# Editing an antibody against a Flavobacterium DUF6966 protein

The target is a DUF6966 domain-containing protein from Flavobacterium, possibly just one domain of it. Its site combines helical surfaces with a glycine-rich loop, where small residues leave the backbone accessible.

Target sequence: MSIKEHCVKIYELLKEAGESGWSNGFRGLIAELEANENISVYRKIISIYGGAGSFNDLVLYKNGAVCSEENNELDRLRNGLYNKIAEKWT

Starting antibody Fv: VH: QVQLVQSGAEVKKPGSSVKVSCKASGYTLTNATDSWVRQAPGQGLEWMGRIIPFFGIINYAQKFQGRVTITADKSTSTAYMELSSLRSEDTAVYYCARYWYDGGKGKYEVYWGQGTTVTVSS VL: QSVLTQPPSASGTPGQRVTISCSGSSSNKSFKRDNWYQQLPGTAPKLLIYDKNPRSRGVPDRFSGSKSGTSASLAISGLQSEDEADYYCAAYDFPINTEVFGGGIKLTVL

Binder residues are labelled heavy or light, and all others belong to the target. Numbering is sequential along each chain. Every structure and outcome here comes from computation, and none is measured. Each mutant is built on and compared with the reference, the best design so far.

## Heavy R50E, F55T and G103M with light F94L

After these edits, is the binder predicted to attach better?

Result: No, less well, and the starting design remains the reference. There, heavy R50 hydrogen-bonds to the G53 backbone, heavy F55 rests against W22, G25, F26 and I48, heavy G103 grazes Y82, and light F94 meets G53, D57 and L58. The mutant cannot be placed reliably. Threonine may cover the hydrophobic patch poorly, but no single edit can be blamed.

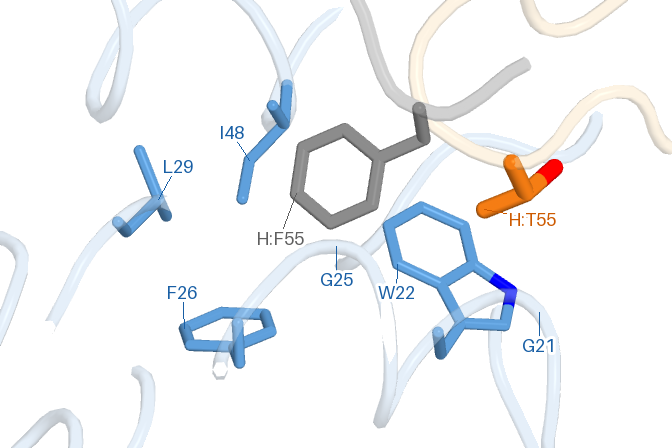
Heavy F55T near W22, F26 and I48, with the old side chain gray, the new one orange and target residues blue. These views use one predicted model apiece and draw its polar contacts as dashes; only those that persist from model to model count as bonds in the text.

## Heavy T33P, I57T and Y99W with light R33I

Do these edits make the modelled binder stick better?

Result: No, predicted binding is far worse, and they are dropped. In the reference, heavy T33 brushes G50, heavy I57 lies against G21 and W22, heavy Y99 covers G51, and light R33 forms a salt bridge with D57. Lost charge pairing, reduced hydrophobic cover or proline's backbone constraint could each matter, but the mutant's pose is too uncertain to tell.

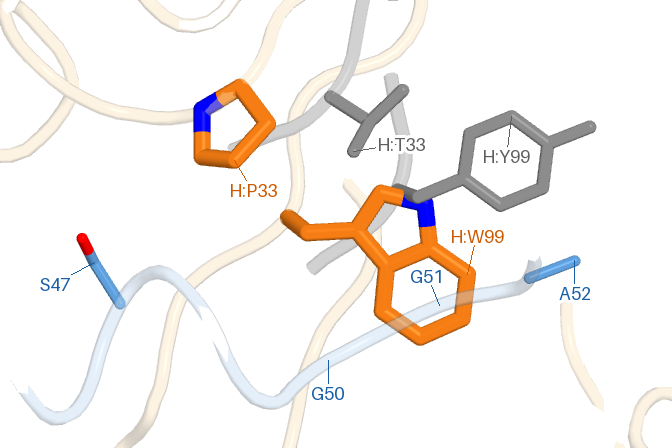
Heavy Y99W and T33P beside S47, G50, G51 and A52.

## Heavy N31Q and Y99F with light R33F and Y92L

Does this set leave predicted binding better or worse than the reference?

Result: Far worse, so the reference stands. Before editing, heavy N31 makes a backbone hydrogen bond with S47, heavy Y99 contacts G51, light R33 pairs with D57, and light Y92 lies over A52 and G53. Disturbing several contacts around one loop may be too much, though no dependable pose shows what happens.

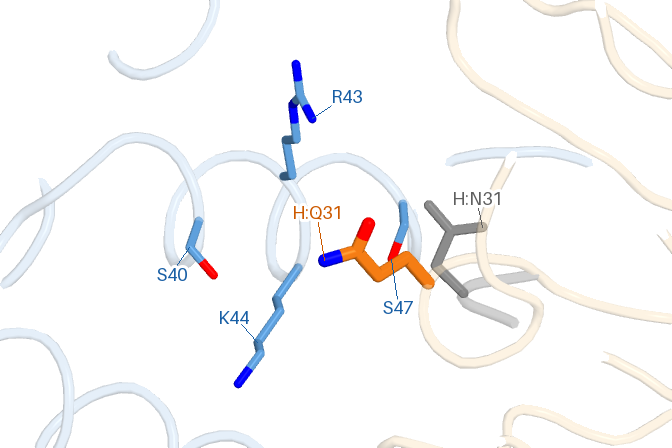
Heavy N31Q with S40, R43, K44 and S47.

## Light P95R

Suppose light P95R is present. Is this expected to be a poorer binder?

Result: No, a far better one in the prediction, and it becomes the reference. Proline in CDR-L3 rests on Y61, whereas arginine only skims it. Elsewhere, heavy T33 gains a hydrogen bond to the G50 backbone and heavy W47 meets A52. Light F94 trades its contacts with D57 and L58 for a backbone hydrogen bond to Y61. Removing proline's constraint may let the interface settle differently.

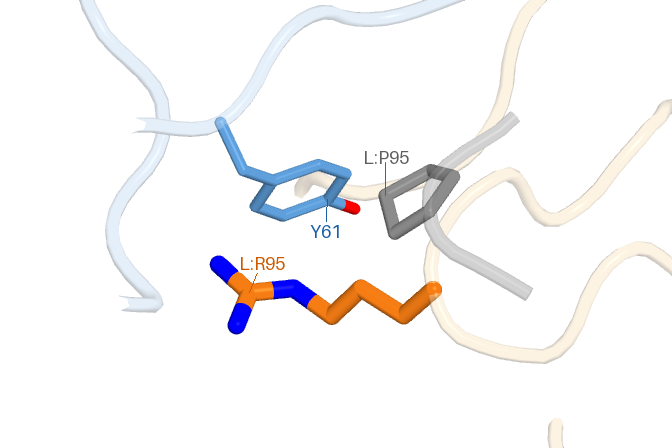
Light P95R beside Y61, with the old binder laid onto the new pose.

## Heavy T33N and Y99L with light K32Q and Y92N

Is the binder predicted to bind better with these edits?

Result: No, far worse, and none is kept. In the reference, heavy T33 hydrogen-bonds to the S47 and G50 backbones, and heavy Y99 covers G50 and G51. Light K32 bonds to the N56 backbone and touches D57, while light Y92 spans A52, G53 and D57. The mutant has no trustworthy pose. Losing both rings may outweigh any relief from removing the lysine's charge near R78.

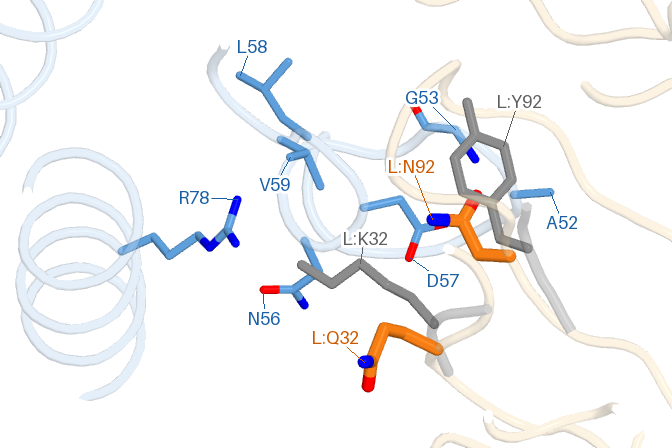
Light Y92N and K32Q near A52, G53, N56, D57 and R78, with the mutant laid onto the earlier design's pose.

## Light N97R

Is computed binding impaired by light N97R?

Result: No, it is roughly preserved, and the reference stays. Neither side chain makes steady contact with the target, which may explain the tolerance. The backbone hydrogen bond from light F94 to Y61 disappears at no evident cost.

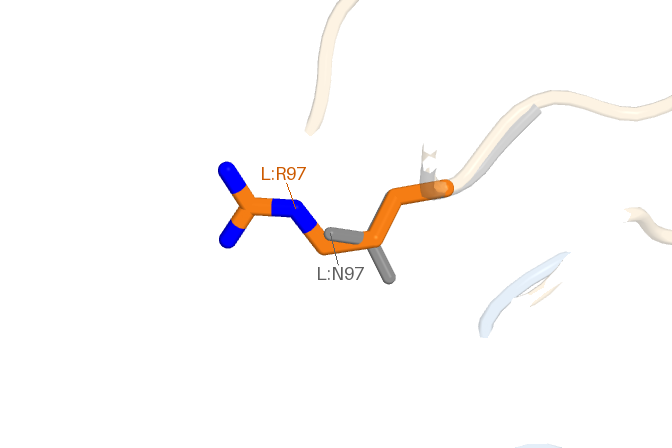
Light N97R, with no target residue close enough to draw.

## Heavy Y108W

After heavy Y108W, does the modelled binder attach better?

Result: Yes, it is predicted to attach better, and the edit is carried forward. Tyrosine in CDR-H3 contacts Y49 and G50. Tryptophan keeps these, reaches I46 and Y82, and hydrogen-bonds to Y82, so its larger ring appears to fill this spot better. Heavy Y101 leaves Y82 and gains a backbone hydrogen bond to R43. The improvement comes despite lost hydrogen bonds from heavy T33 to G50 and light F94 to Y61.

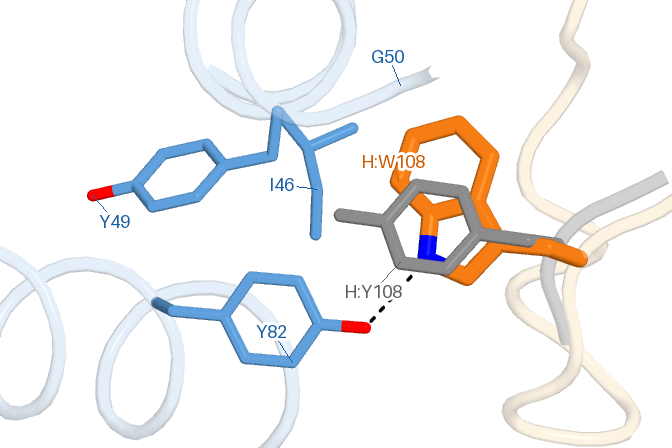
Heavy Y108W among I46, Y49, G50 and Y82.

## Heavy F54K

Would you expect heavy F54K to make the binder stick better?

Result: No, it makes predicted binding worse and is discarded. Phenylalanine in CDR-H2 lies against L29, E32 and K44. Lysine forms a salt bridge with E32 but also sits near the positive K44. Repulsion and lost nonpolar contact probably outweigh the new pairing. Heavy T33, W47 and R50 also lose contacts, although light K32 and F94 gain some.

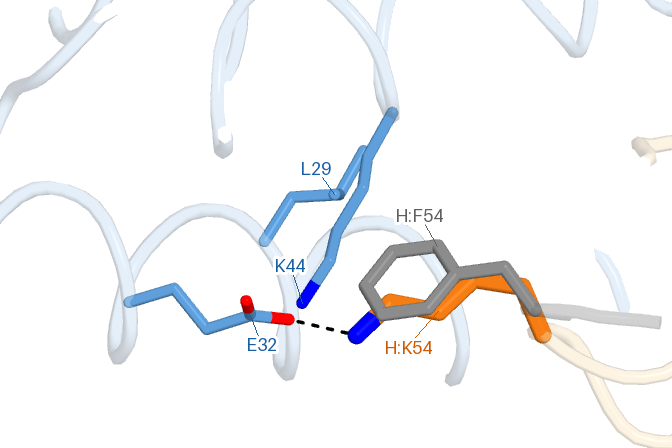
Heavy F54K with L29, E32 and K44.

## Light Y92L

Does light Y92L leave modelled binding better or worse?

Result: Worse, so tyrosine stays. Its ring spans A52, G53 and D57, while leucine misses G53. A broad, flat side chain seems better suited to lying over glycine. A new hydrogen bond from light K32 to the N56 backbone does not make up the difference.

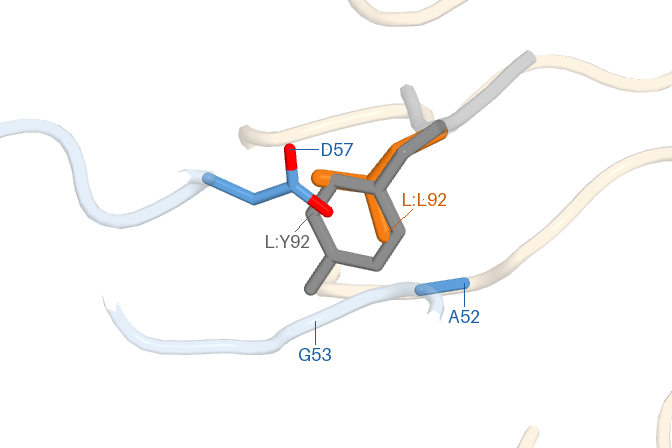
Light Y92L against A52, G53 and D57.

## Heavy Y99E

Suppose the binder carries heavy Y99E. Does it become poorer in the prediction?

Result: No, it is about as good as before, and the reference is unchanged. Glutamate lies against G50 and G51 as tyrosine does, and light F94 picks up V66. This contact apparently does not require an aromatic ring.

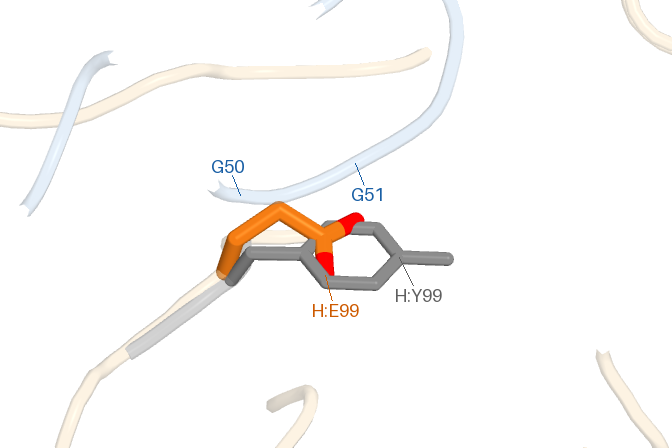
Heavy Y99E beside G50 and G51.

## Heavy I52L, F54R and Y99H with light R33I

Is computed binding better with this combination?

Result: No, far worse, and it is set aside. In the reference, heavy I52 touches W22, heavy F54 meets L29, E32 and K44, heavy Y99 covers G50 and G51, and light R33 pairs with D57. The mutant's placement is unresolved. Arginine near K44 may suffer as lysine does, and isoleucine offers D57 no polar side chain, but these effects are not separated.

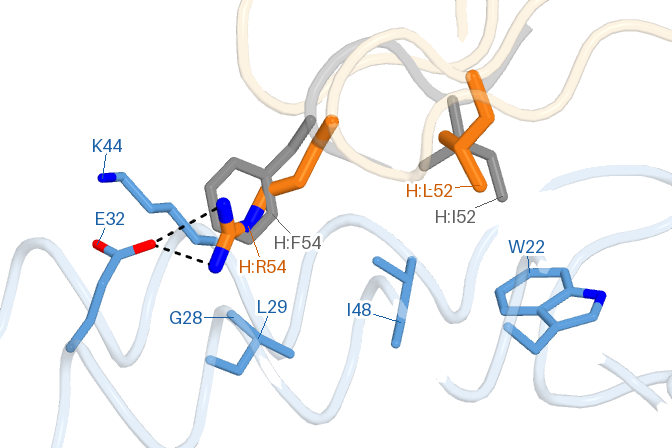
Heavy F54R and I52L near W22, L29, E32 and K44.

## Heavy N31R, T33E, R50K and G103V

Is predicted binding impaired by these edits?

Result: Yes, severely, and the reference stands. Heavy N31R loses contact with K44 and the backbone hydrogen bond to S47. Heavy T33E moves its hydrogen bond from the S47 backbone to that of A52 and touches G51. Heavy R50K keeps the bond to G53 but loses that to A52, while heavy G103V settles against W89. Heavy W100 and Y101 also lose interactions with R43. Disrupted hydrogen bonding plausibly outweighs the gains, with no one edit shown to be responsible.

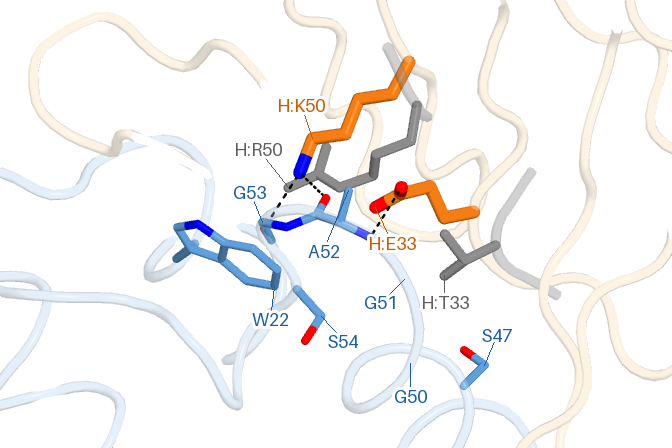
Heavy R50K and T33E around S47, G51, A52 and G53.

## Light R33S

After light R33S, is the binder expected to attach better?

Result: No, about as before, so arginine remains. Serine replaces the salt bridge to D57 with a hydrogen bond. Elsewhere, light K52 gains a hydrogen bond to N79 and heavy N31 loses its bond to S47. A neutral polar partner seems sufficient for D57.

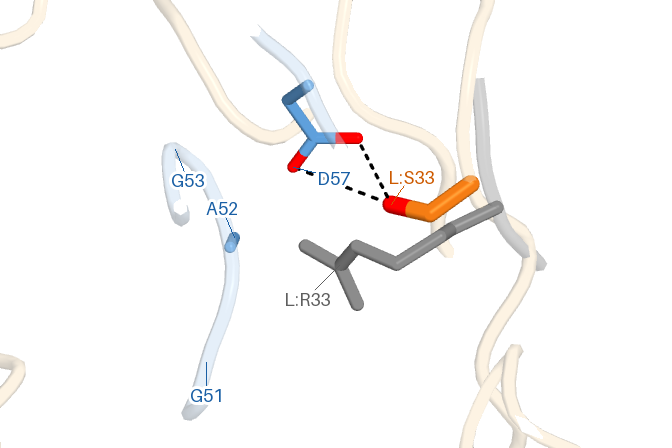
Light R33S with G51, A52, G53 and D57.

## Light R33H

Does light R33H help the modelled binder stick?

Result: No, predicted binding stays roughly where it is, and the edit is not kept. Histidine also exchanges the salt bridge for a hydrogen bond to D57, while light F94 gains contact with V66. This again suggests that positive charge is optional here.

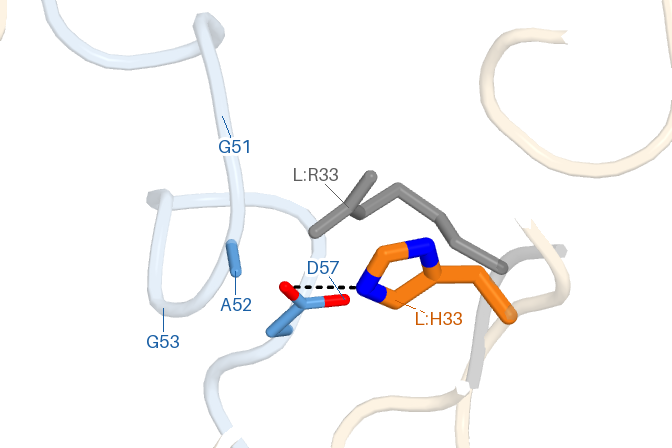
Light R33H with G51, A52, G53 and D57.

## Heavy T30W, F54L and Y99W with light N97R

Do these edits leave computed binding better or worse?

Result: Better, and all four enter the reference. Heavy T30 hardly reaches R43, whereas heavy W30 lies against K44. Heavy L54 retains K44 but gives up L29 and E32. Heavy W99 still covers G50 and G51, and light R97 still has no steady contact. The hydrogen bond from heavy T33 shifts from the S47 backbone to that of G50. Nonpolar cover along the hydrocarbon stem of K44 may help, but the credit belongs to the set.

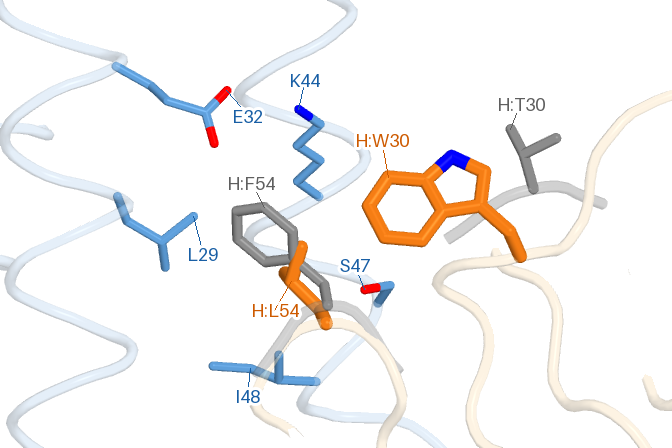
Heavy F54L and T30W near L29, E32 and K44.

## Light F94L

Suppose light F94L is added. Is a poorer binder predicted?

Result: No, one about as good, and phenylalanine is retained. The ring contacts V59 and Y61, while leucine contacts D57 and V59. Other contacts shift both ways: heavy I52 gains I48, for example, and light K32 leaves D57. Either hydrophobic side chain appears adequate.

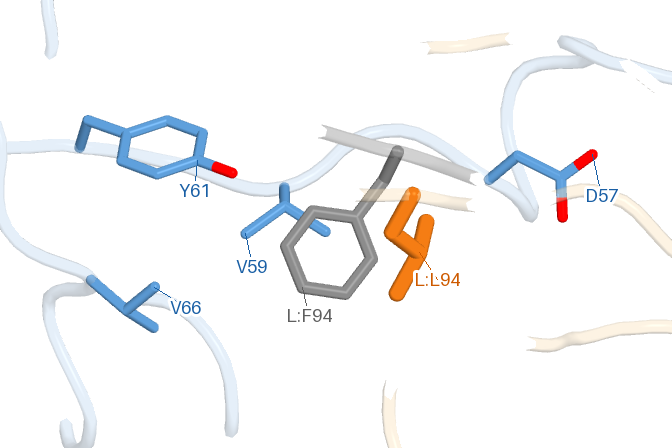
Light F94L among D57, V59, Y61 and V66.

## Light Y92W

Does the modelled binder bind better with light Y92W?

Result: No, about the same, and the reference holds. Tryptophan covers A52, G53 and D57 just as tyrosine does. Light R33 gains a hydrogen bond to S54, while heavy N31 loses its bond to S47. Taken with the leucine mutant, this suggests that a flat ring matters and extra size adds little.

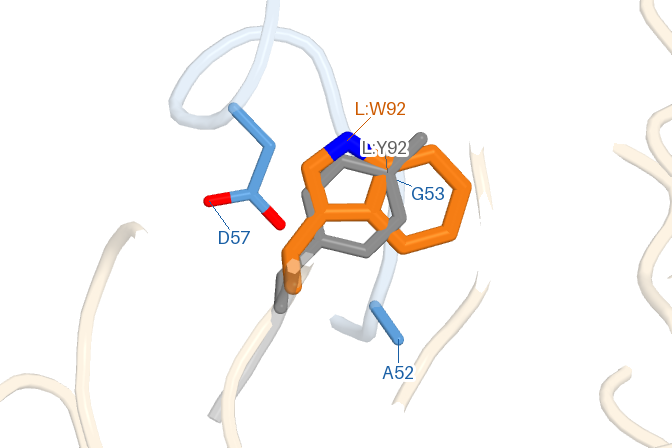
Light Y92W against A52, G53 and D57.

## Heavy L54I

Is expected binding impaired by heavy L54I?

Result: No, it is about preserved, and leucine stays. Both isomers lie against K44, and isoleucine also reaches I48. The contacts do not explain why that extra reach brings no clear gain.

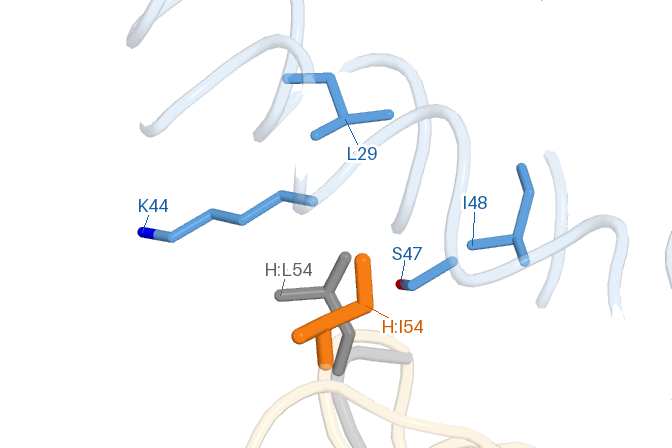
Heavy L54I with L29, K44, S47 and I48.

## Which design is best overall?

The best design carries heavy T30W, F54L, Y99W and Y108W with light P95R and N97R. It is predicted to bind far better than the start, and its interface is modelled with confidence.

Final sequence: VH: QVQLVQSGAEVKKPGSSVKVSCKASGYTLWNATDSWVRQAPGQGLEWMGRIIPLFGIINYAQKFQGRVTITADKSTSTAYMELSSLRSEDTAVYYCARWWYDGGKGKWEVYWGQGTTVTVSS VL: QSVLTQPPSASGTPGQRVTISCSGSSSNKSFKRDNWYQQLPGTAPKLLIYDKNPRSRGVPDRFSGSKSGTSASLAISGLQSEDEADYYCAAYDFRIRTEVFGGGIKLTVL

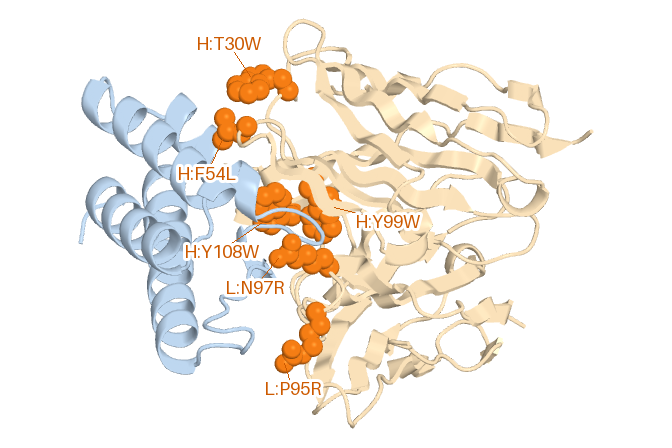
The whole final complex, with the target pale blue, the binder pale orange and side chains that differ from the start as orange spheres.

## What does this target want from a binder?

On the helices, the predictions favor hydrophobic cover: tryptophan at heavy 108 against I46, Y49 and Y82, and a nonpolar residue at heavy 54 beside K44. Heavy W30 also meets K44, and heavy I52, F55 and I57 surround W22, though their contributions are not isolated.

Along the glycine-rich loop, the favored designs have an aromatic ring at light 92 and hydrogen bonds to the target backbone from heavy T33 and R50. Heavy 99 is more permissive, accepting tyrosine, glutamate or, in combination, tryptophan. Light 33 can face D57 with arginine, serine or histidine, and light 94 can meet V59 with phenylalanine or leucine. At light 95, arginine is strongly preferred to proline, perhaps because of loop shape.

The predictions argue against positive charge at heavy 54 and leucine at light 92. They also counsel caution in changing several contacts together: every combination that replaces heavy T33 or R50, or makes light 33 hydrophobic, fares worse, although other edits accompany each of those changes.